# Side-chain replacements in a minibinder against YtxJ

The starting design was a helical minibinder of 66 residues, set against the bacillithiol system redox-active protein YtxJ from Flavobacteriia.

Target sequence: MGFLNTIFGKNQDKLANIPWKPLRNIHQLDTIINDSNVHTHLIFKHSTRCGISSSVLRRFEKEFDTSLPVQLYFLDLLSHREISNEIEQRFGVAHQSPQVLILKGGKVEAHASHYDILAMRFS

Starting binder: QLPSDAEFRRLYREYARARGLPLTPQAAIEFVEAYIAANPEVGRIDLETVRRLARRLGFSDRDIFQ

Predicted starting complex, target first:
């Protein structure tokens, strides 16, 4: 009886048009670093408690060009703060919320925090 | 040019009520951003201006940055 509602409900569970991959295991960083030698990787750090983080995420999702060949990872800072701490240790980029890191060639090519995220350019 | 703190909080509550939003840090940041957009003499939408106005609504740095 509710199969149409189920179909629409599943669509409602997706993040906007962005094909986010969850970053929830610290060992995924090794994969991300290695694969950044082939494709650009982007890590978006988000906290649902942070009012700025919610606003920036919404605008980022609206403005990001999904046709770009970028692998997109989403880090939930409330659930996985230890992964953000590991990123800081490995790359020397101080933890902030929200924060974006761009990885190319096994290293952080660029990063931005807060409203500066919305001014980033991708190539 | 800014209204008093009491009037600013009243505008926030009216903004949230009109949109069916709970009075959360997320709603406060949305209101502050909308306010700056409508009142560009206040500043630009950047961390310093948004933090300053959100604190006038009674939100702590924890609410804004956490």
């Amino acid at each position: 009886m509710g199969f149409l509602n189920t179909i629409f409900g599943k669509n409602q569970d997706k993040l906007a048009n962005i094909p986010w991959k969850p970053l929830r295991n610290i060992h995924q960083l090794d994969t991300i670093i290695n694969d950044s030698n082939v494709h650009t990787h982007l890590i978006f750090k988000h906290s649902t408690r942070c009012g700025i983080s919610s606003s920036v995420l919404r605008r980022f999702e609206k403005e990001f060009d999904t046709s770009l060949p970028v692998q997109l990872y989403f880090l939930d800072l409330l659930s996985h703060r230890e992964i953000s701490n590991e990123i800081e240790q490995r790359f020397g980029v101080a933890h902030q919320s929200p924060q974006v890191l761009i990885l190319k060639g096994g290293k952080v090519e660029a990063h931005a925090s807060h409203y500066d995220i919305l001014a980033m350019r991708f190539s | 040019q800014l209204p008093s703190d009491a009037e600013f909080r009243r505008l926030y509550r009216e903004y949230a009520r009109a949109r069916g939003l709970p009075l959360t840090p997320q709603a406060a940041i949305e209101f502050v951003e909308a306010y700056i957009a409508a009142n560009p003499e206040v500043g630009r939408i950047d961390l310093e201006t948004v933090r300053r106005l959100a604190r006038r609504l009674g939100f702590s740095d924890r609410d804004i940055f956490q």

From the binder's second helix, Gln26 hydrogen-bonded to the backbone of target Thr48, Ile29 packed on Gly51 and Ile52, and Glu33 hydrogen-bonded to Ser55 and Tyr115. Binder Ile45, Leu47 and Val50 lay against target His114 and Tyr115, with Val50 also reaching Ile52. Near the C-terminus, binder Asp63 and Ile64 made backbone hydrogen bonds with target Gly51 and Ile52, and Phe65 rested on Ile52.

All structures and outcomes here came from computational prediction, not from an assay.

## Round 1: L47N

Binder Leu47, in the third helix, packed on target His114. Think of L47N as a large upgrade to predicted binding; it became the running best.

Asn47 packed on target Tyr115 and hydrogen-bonded to its backbone and to Asp116. The amide probably satisfied polar groups that leucine could not.

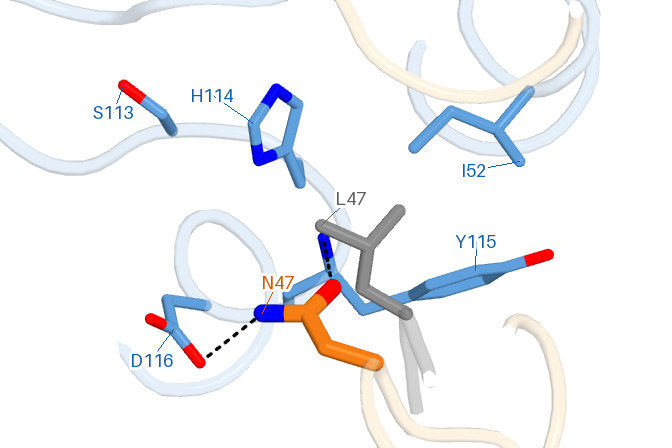
L47N near target His114, Tyr115 and Asp116, with the old side chain gray, the new one orange and target residues blue. Here and below, any dashes link polar atoms that lie close in one sampled model; the text follows the consensus of the predictions, so the two can differ.

## Round 2: E33K and I45H

Binder Glu33 hydrogen-bonded to target Ser55 and Tyr115 and now also formed a salt bridge with Arg59, while loop residue Ile45 packed on Tyr115. E33K with I45H left the design a much weaker binder in the prediction, and both were dropped.

His45 kept the packing and added a hydrogen bond to Tyr115. Lys33 lost the glutamate's bonds and brought positive charge near target Arg58. Charge reversal was the likelier culprit, though neither replacement was tested alone.

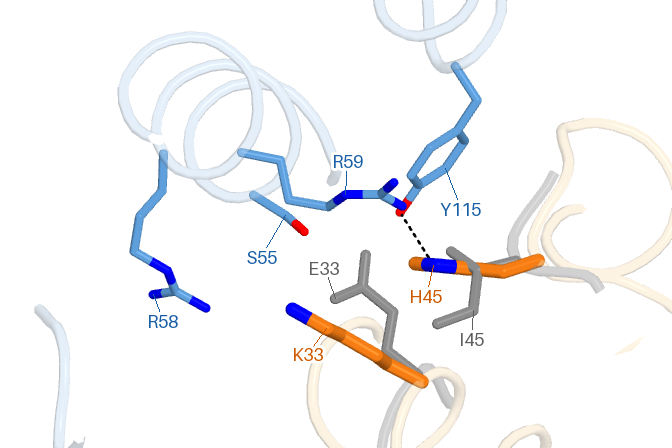
E33K and I45H with target Ser55, Arg58, Arg59 and Tyr115.

## Round 3: E30L

Binder Glu30, in the second helix, had no consistent contact with the target. The binder with E30L was predicted to outbind the running best, and took its place.

Leu30 made no consistent contact either, so the interface did not explain the gain. Leucine favors helices, and an indirect effect on the fold was one possibility.

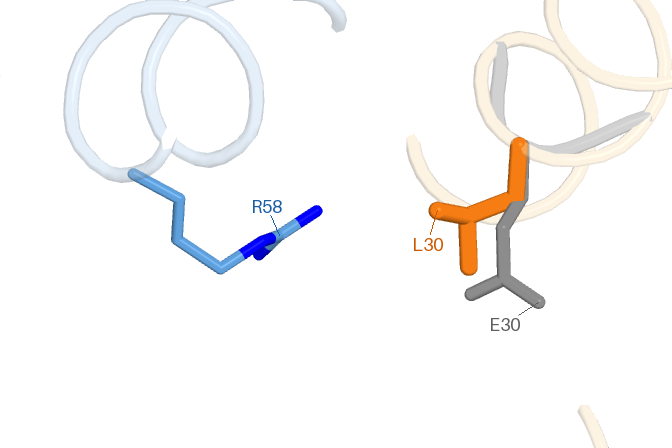
E30L with target Arg58.

## Round 4: I29T

Binder Ile29 sat against target Gly51 and Ile52. Following I29T, the binder was expected to hold the target less tightly, so isoleucine stayed.

Thr29 still reached Ile52 but no longer Gly51, and the hydrogen bonds from binder Gln26 to Thr48, Asp63 to Gly51 and Ile64 to Ile52 disappeared. Isoleucine's particular nonpolar shape may have seated this stretch of the target so that those bonds could form.

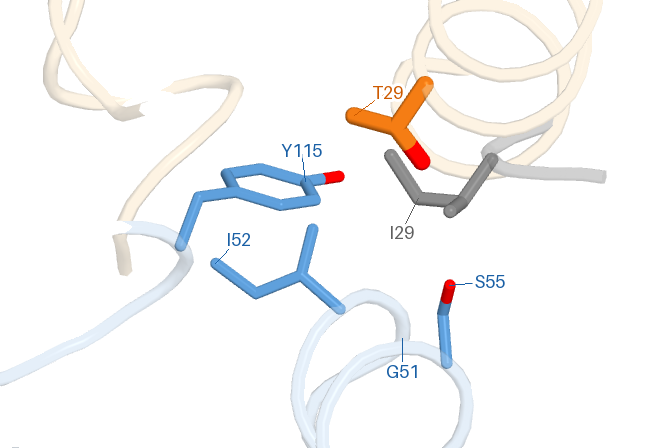
I29T with target Gly51, Ile52, Ser55 and Tyr115.

## Round 5: D46Y

Binder Asp46, in the loop before the third helix, only grazed target Tyr115. For the D46Y variant, predicted affinity fell far below the running best, and it was discarded.

No reliable bound arrangement emerged, so contacts offered no explanation. Aspartate often caps the start of a helix, and losing such a cap could have unsettled neighboring Asn47.

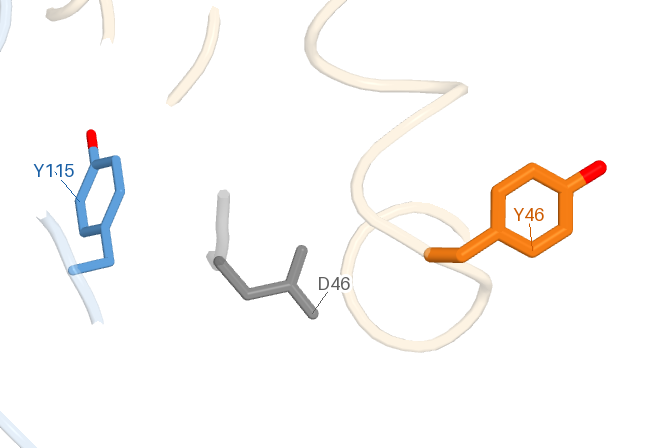
D46Y near target Tyr115, with the variant laid onto the earlier design's pose.

## Round 6: E33D and D63W

Binder Glu33 engaged target Ser55, Arg59 and Tyr115, and Asp63 in the fourth helix bonded backbone to backbone with Gly51. Think of E33D with D63W as a large downgrade to modelled binding; neither was kept.

Asp33 retained the same partners, but Trp63 found no lasting contact. The binder shifted, losing its bonds from Gln26 to target Thr48 and from Ile64 to Ile52. Either the shorter acid or the bulky indole could have displaced it.

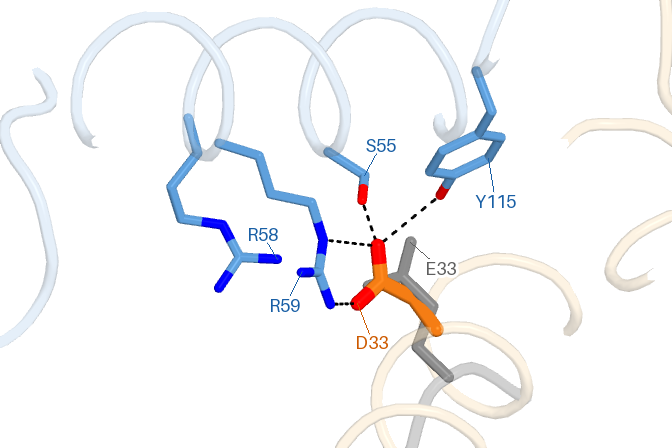
E33D with target Ser55, Arg58, Arg59 and Tyr115.

## Round 7: I29L and I64F

Binder Ile29 packed on target Gly51 and Ile52, and the backbone of Ile64 hydrogen-bonded to both. I29L with I64F left a far weaker predicted binder, and the running best stood.

Leu29 lost Gly51, while Phe64 gave up its backbone bonds and merely brushed target Cys50 and Ile52. Binder Gln26 and Asp63 also lost their bonds. Both replacements were hydrophobic, which suggested that shape mattered here too.

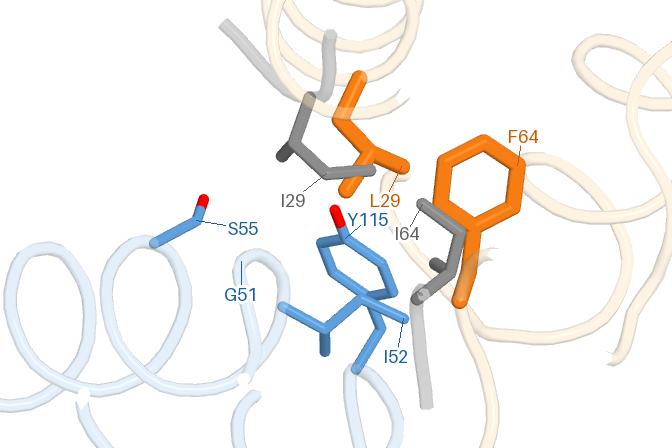
I29L and I64F with target Gly51, Ile52, Ser55 and Tyr115.

## Round 8: L30Y and F65Y

Binder Leu30 had no regular partner, while Phe65 packed on target Ile52 and His114 and made a backbone hydrogen bond to His114. The binder with L30Y and F65Y underperformed the running best in the prediction and was set aside.

Tyr30 gained packing on target Ser55. Tyr65 kept its packing but lost the bond to His114. The added hydroxyl may have nudged the ring, although losing Leu30 could also have contributed.

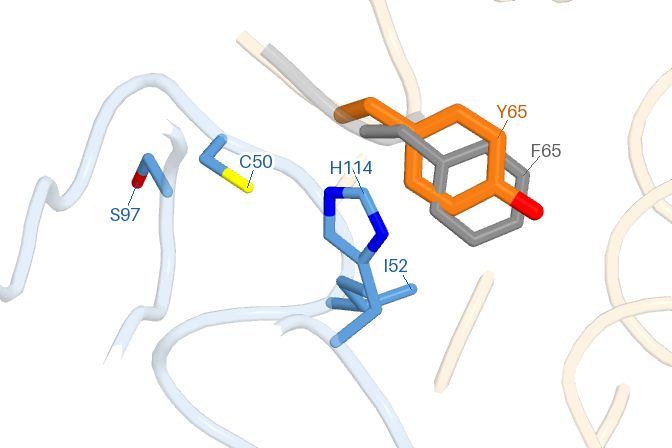
F65Y with target Cys50, Ile52, Ser97 and His114.

## Round 9: E33R and I64F

Binder Glu33 held target Ser55, Arg59 and Tyr115, and Ile64 made backbone bonds to Gly51 and Ile52. Following E33R and I64F, the binder was expected to bind far less tightly, and both were rejected.

The model could not place this variant with confidence. An arginine facing target Arg58 and Arg59 would plausibly be repelled, but Phe64 had also appeared in the unfavorable round 7, so the cause stayed unresolved.

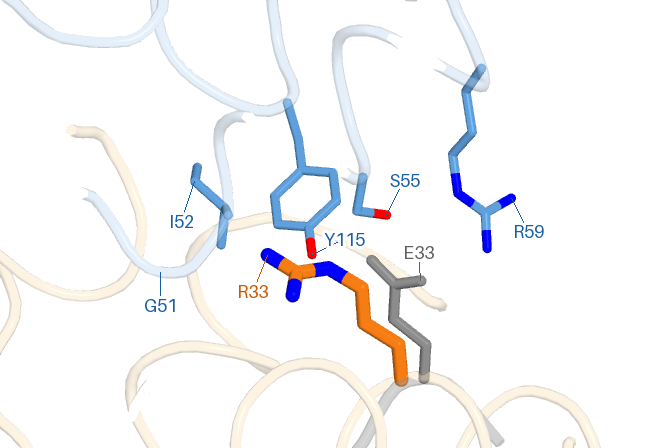
E33R near target Ser55, Arg59 and Tyr115, with the variant laid onto the earlier design's pose.

## Round 10: I29L and E33D

Binder Ile29 covered target Gly51 and Ile52, a helical turn from where Glu33 met Ser55, Arg59 and Tyr115. For the I29L and E33D variant, computed affinity fell sharply, leaving the running best unchanged.

Asp33 again kept its partners and Leu29 again lost Gly51. The binder moved, gaining bonds through Asn47 but losing others through Gln26, Asp63 and Ile64. As in round 6, the shorter acid may have kept its bonds by pulling the binder out of position.

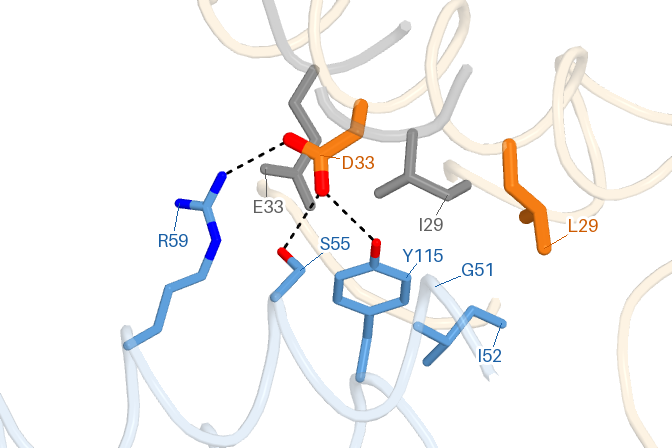
E33D and I29L with target Gly51, Ile52, Ser55, Arg59 and Tyr115.

## Round 11: N47M

Binder Asn47 hydrogen-bonded to target Asp116 and the Tyr115 backbone. Think of N47M as a major downgrade to predicted binding, so asparagine remained.

Met47 packed on target Ile52, His114 and Tyr115 but made no hydrogen bonds, and binder Phe65 came off His114. Broader nonpolar contact apparently could not replace the amide.

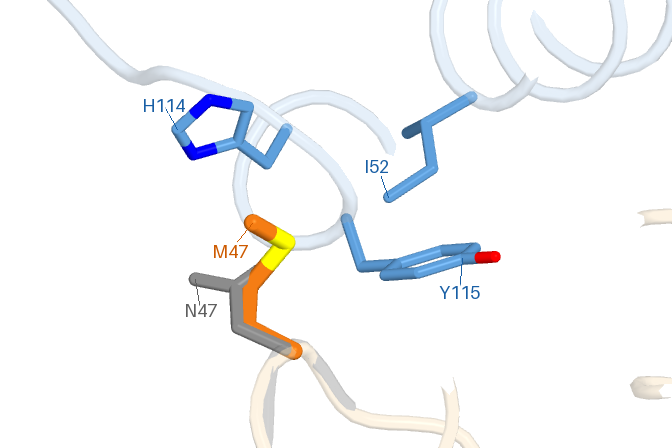
N47M with target Ile52, His114 and Tyr115, with the old binder laid onto the new pose.

## Round 12: P25I and I45V

Binder Pro25, in the second helix, scarcely reached target Gly51, and Ile45 packed on Tyr115. P25I with I45V left the design a stronger binder by prediction, and it became the running best.

Ile25 now packed on Gly51, while Val45 kept the Tyr115 contact. Glycine leaves its backbone open to a close-fitting side chain, so the new packing was a plausible reason, but the two effects were not separated.

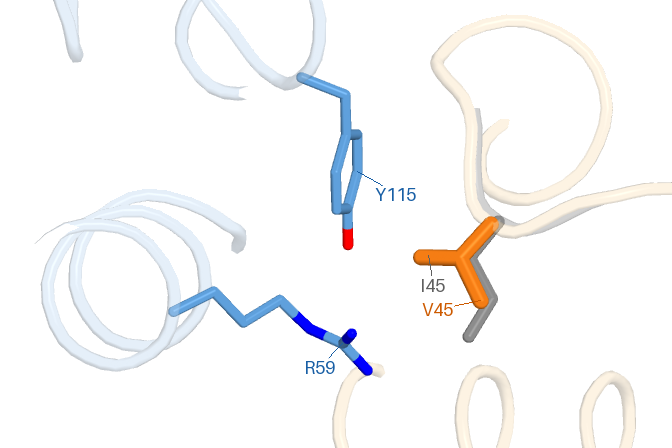
I45V with target Arg59 and Tyr115.

## Round 13: L30E and F65N

Binder Leu30 lightly touched target Arg58, and Phe65 packed on Ile52 and His114. The binder with L30E and F65N was predicted to fall far short of the running best and was not retained.

Glu30 had no stable contact, and Asn65 only skimmed target Cys50, Ile52, Ser97 and His114. Binder Ile29 also came off Ile52. Removing the ring probably left this patch underfilled, on top of undoing round 3.

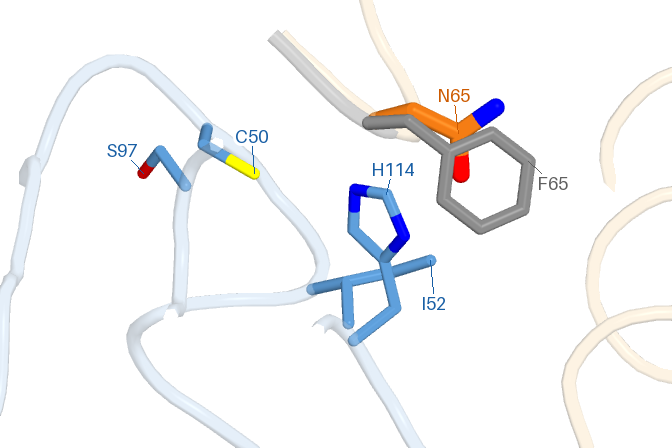
F65N with target Cys50, Ile52, Ser97 and His114.

## Round 14: I29A and F65R

Binder Ile29 and Phe65 both packed on target Ile52, and also on Gly51 and His114 respectively. Following I29A and F65R, modelled binding was much looser, and neither went forward.

No dependable complex was predicted. Shrinking one side chain and charging the other presumably stripped Ile52 of its nonpolar cover.

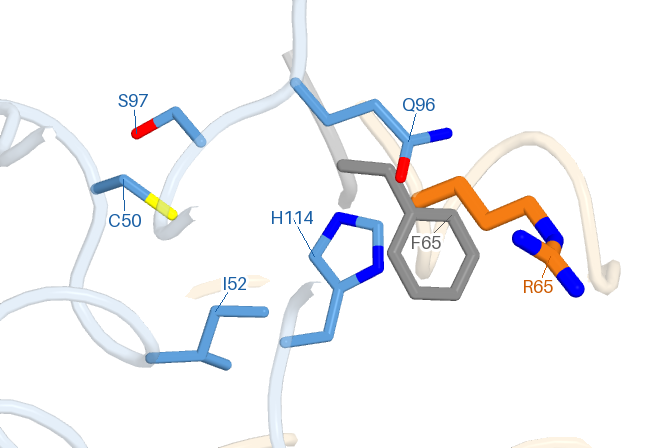
F65R with target Cys50, Ile52, Gln96, Ser97 and His114.

## Round 15: I29H and E33S

Binder Ile29 lay on target Gly51 and Ile52, and Glu33 bonded to Ser55, Arg59 and Tyr115. For the I29H and E33S variant, predicted affinity dropped steeply, and the running best stayed.

His29 packed on Ile52 and Tyr115 and hydrogen-bonded to the latter, while Ser33 hardly reached Arg59 or Tyr115. The binder shifted, losing contact with target Thr48 through Gln26 and with Gly51 through Ile25 and Asp63. Histidine's new bond seemed too little to offset these losses.

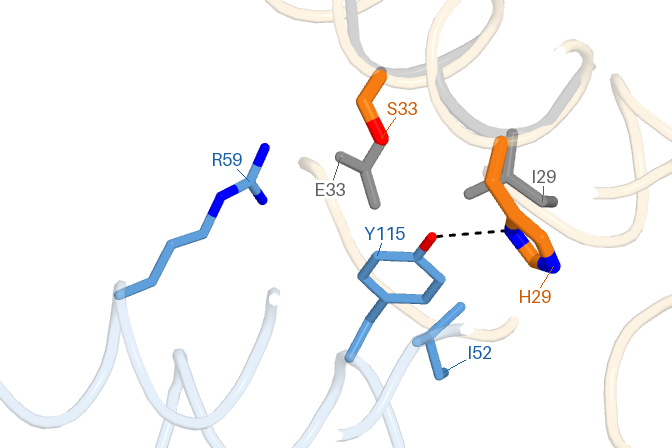
I29H and E33S with target Ile52, Arg59 and Tyr115, with the old binder laid onto the new pose.

## Round 16: N47L

Binder Asn47 packed on target Tyr115 and bonded to its backbone and to Asp116. N47L, a return to the starting residue, went down as a large downgrade to predicted binding and was dropped.

Leu47 packed only on target His114, and the salt bridge from binder Glu33 to Arg59 was also lost. Together with rounds 1 and 11, this pointed to a need for hydrogen bonding at this position.

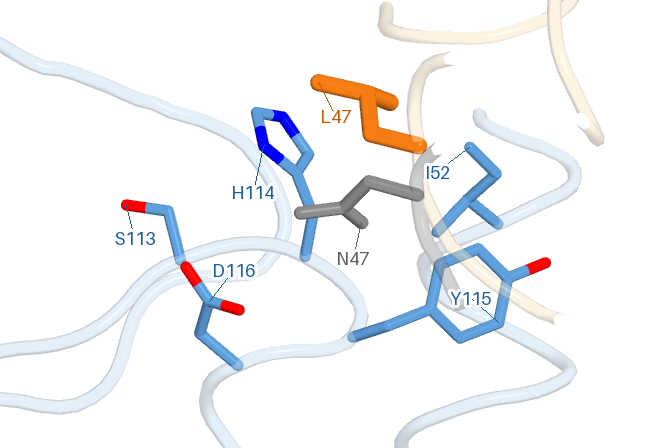
N47L with target Ile52, Ser113, His114, Tyr115 and Asp116.

## The final design

The overall best came from round 12 and carried P25I, E30L, I45V and L47N. It was predicted to bind far better than the start, with a confidently modelled interface.

Final binder: QLPSDAEFRRLYREYARARGLPLTIQAAILFVEAYIAANPEVGRVDNETVRRLARRLGFSDRDIFQ

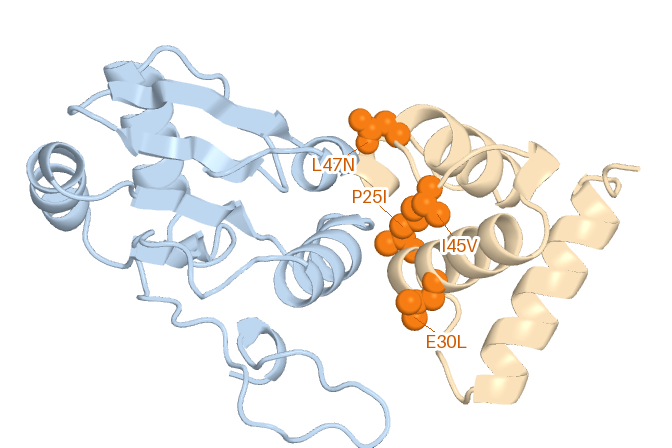
The final complex, with the target pale blue, the binder pale orange and the side chains that differ from the start as orange spheres.

## What this target wants from a binder

The predictions most clearly favored asparagine at binder position 47, bonding to target Asp116 and the Tyr115 backbone, over leucine or methionine. At binder 33 they favored glutamate, facing Ser55, Arg59 and Tyr115. Variants with a positive or shorter side chain there all fared much worse, though each carried a second replacement.

Around target Gly51 and Ile52, the predictions favored close nonpolar packing from binder Ile29 and Phe65, probably helped by Ile25, with backbone bonds from Asp63 and Ile64. Binder Gln26 held the Thr48 backbone, and Val45 and Val50 packed on Tyr115. Leucine was preferred to glutamate at binder 30, for no visible reason.

They argued against tyrosine at binder 46 and threonine at 29 and, on evidence from paired replacements, against bulky rings at 63 or 64 and polar groups at 65. New contacts elsewhere did not rescue any variant that lost its hold on the target's Thr48 to Ile52 stretch.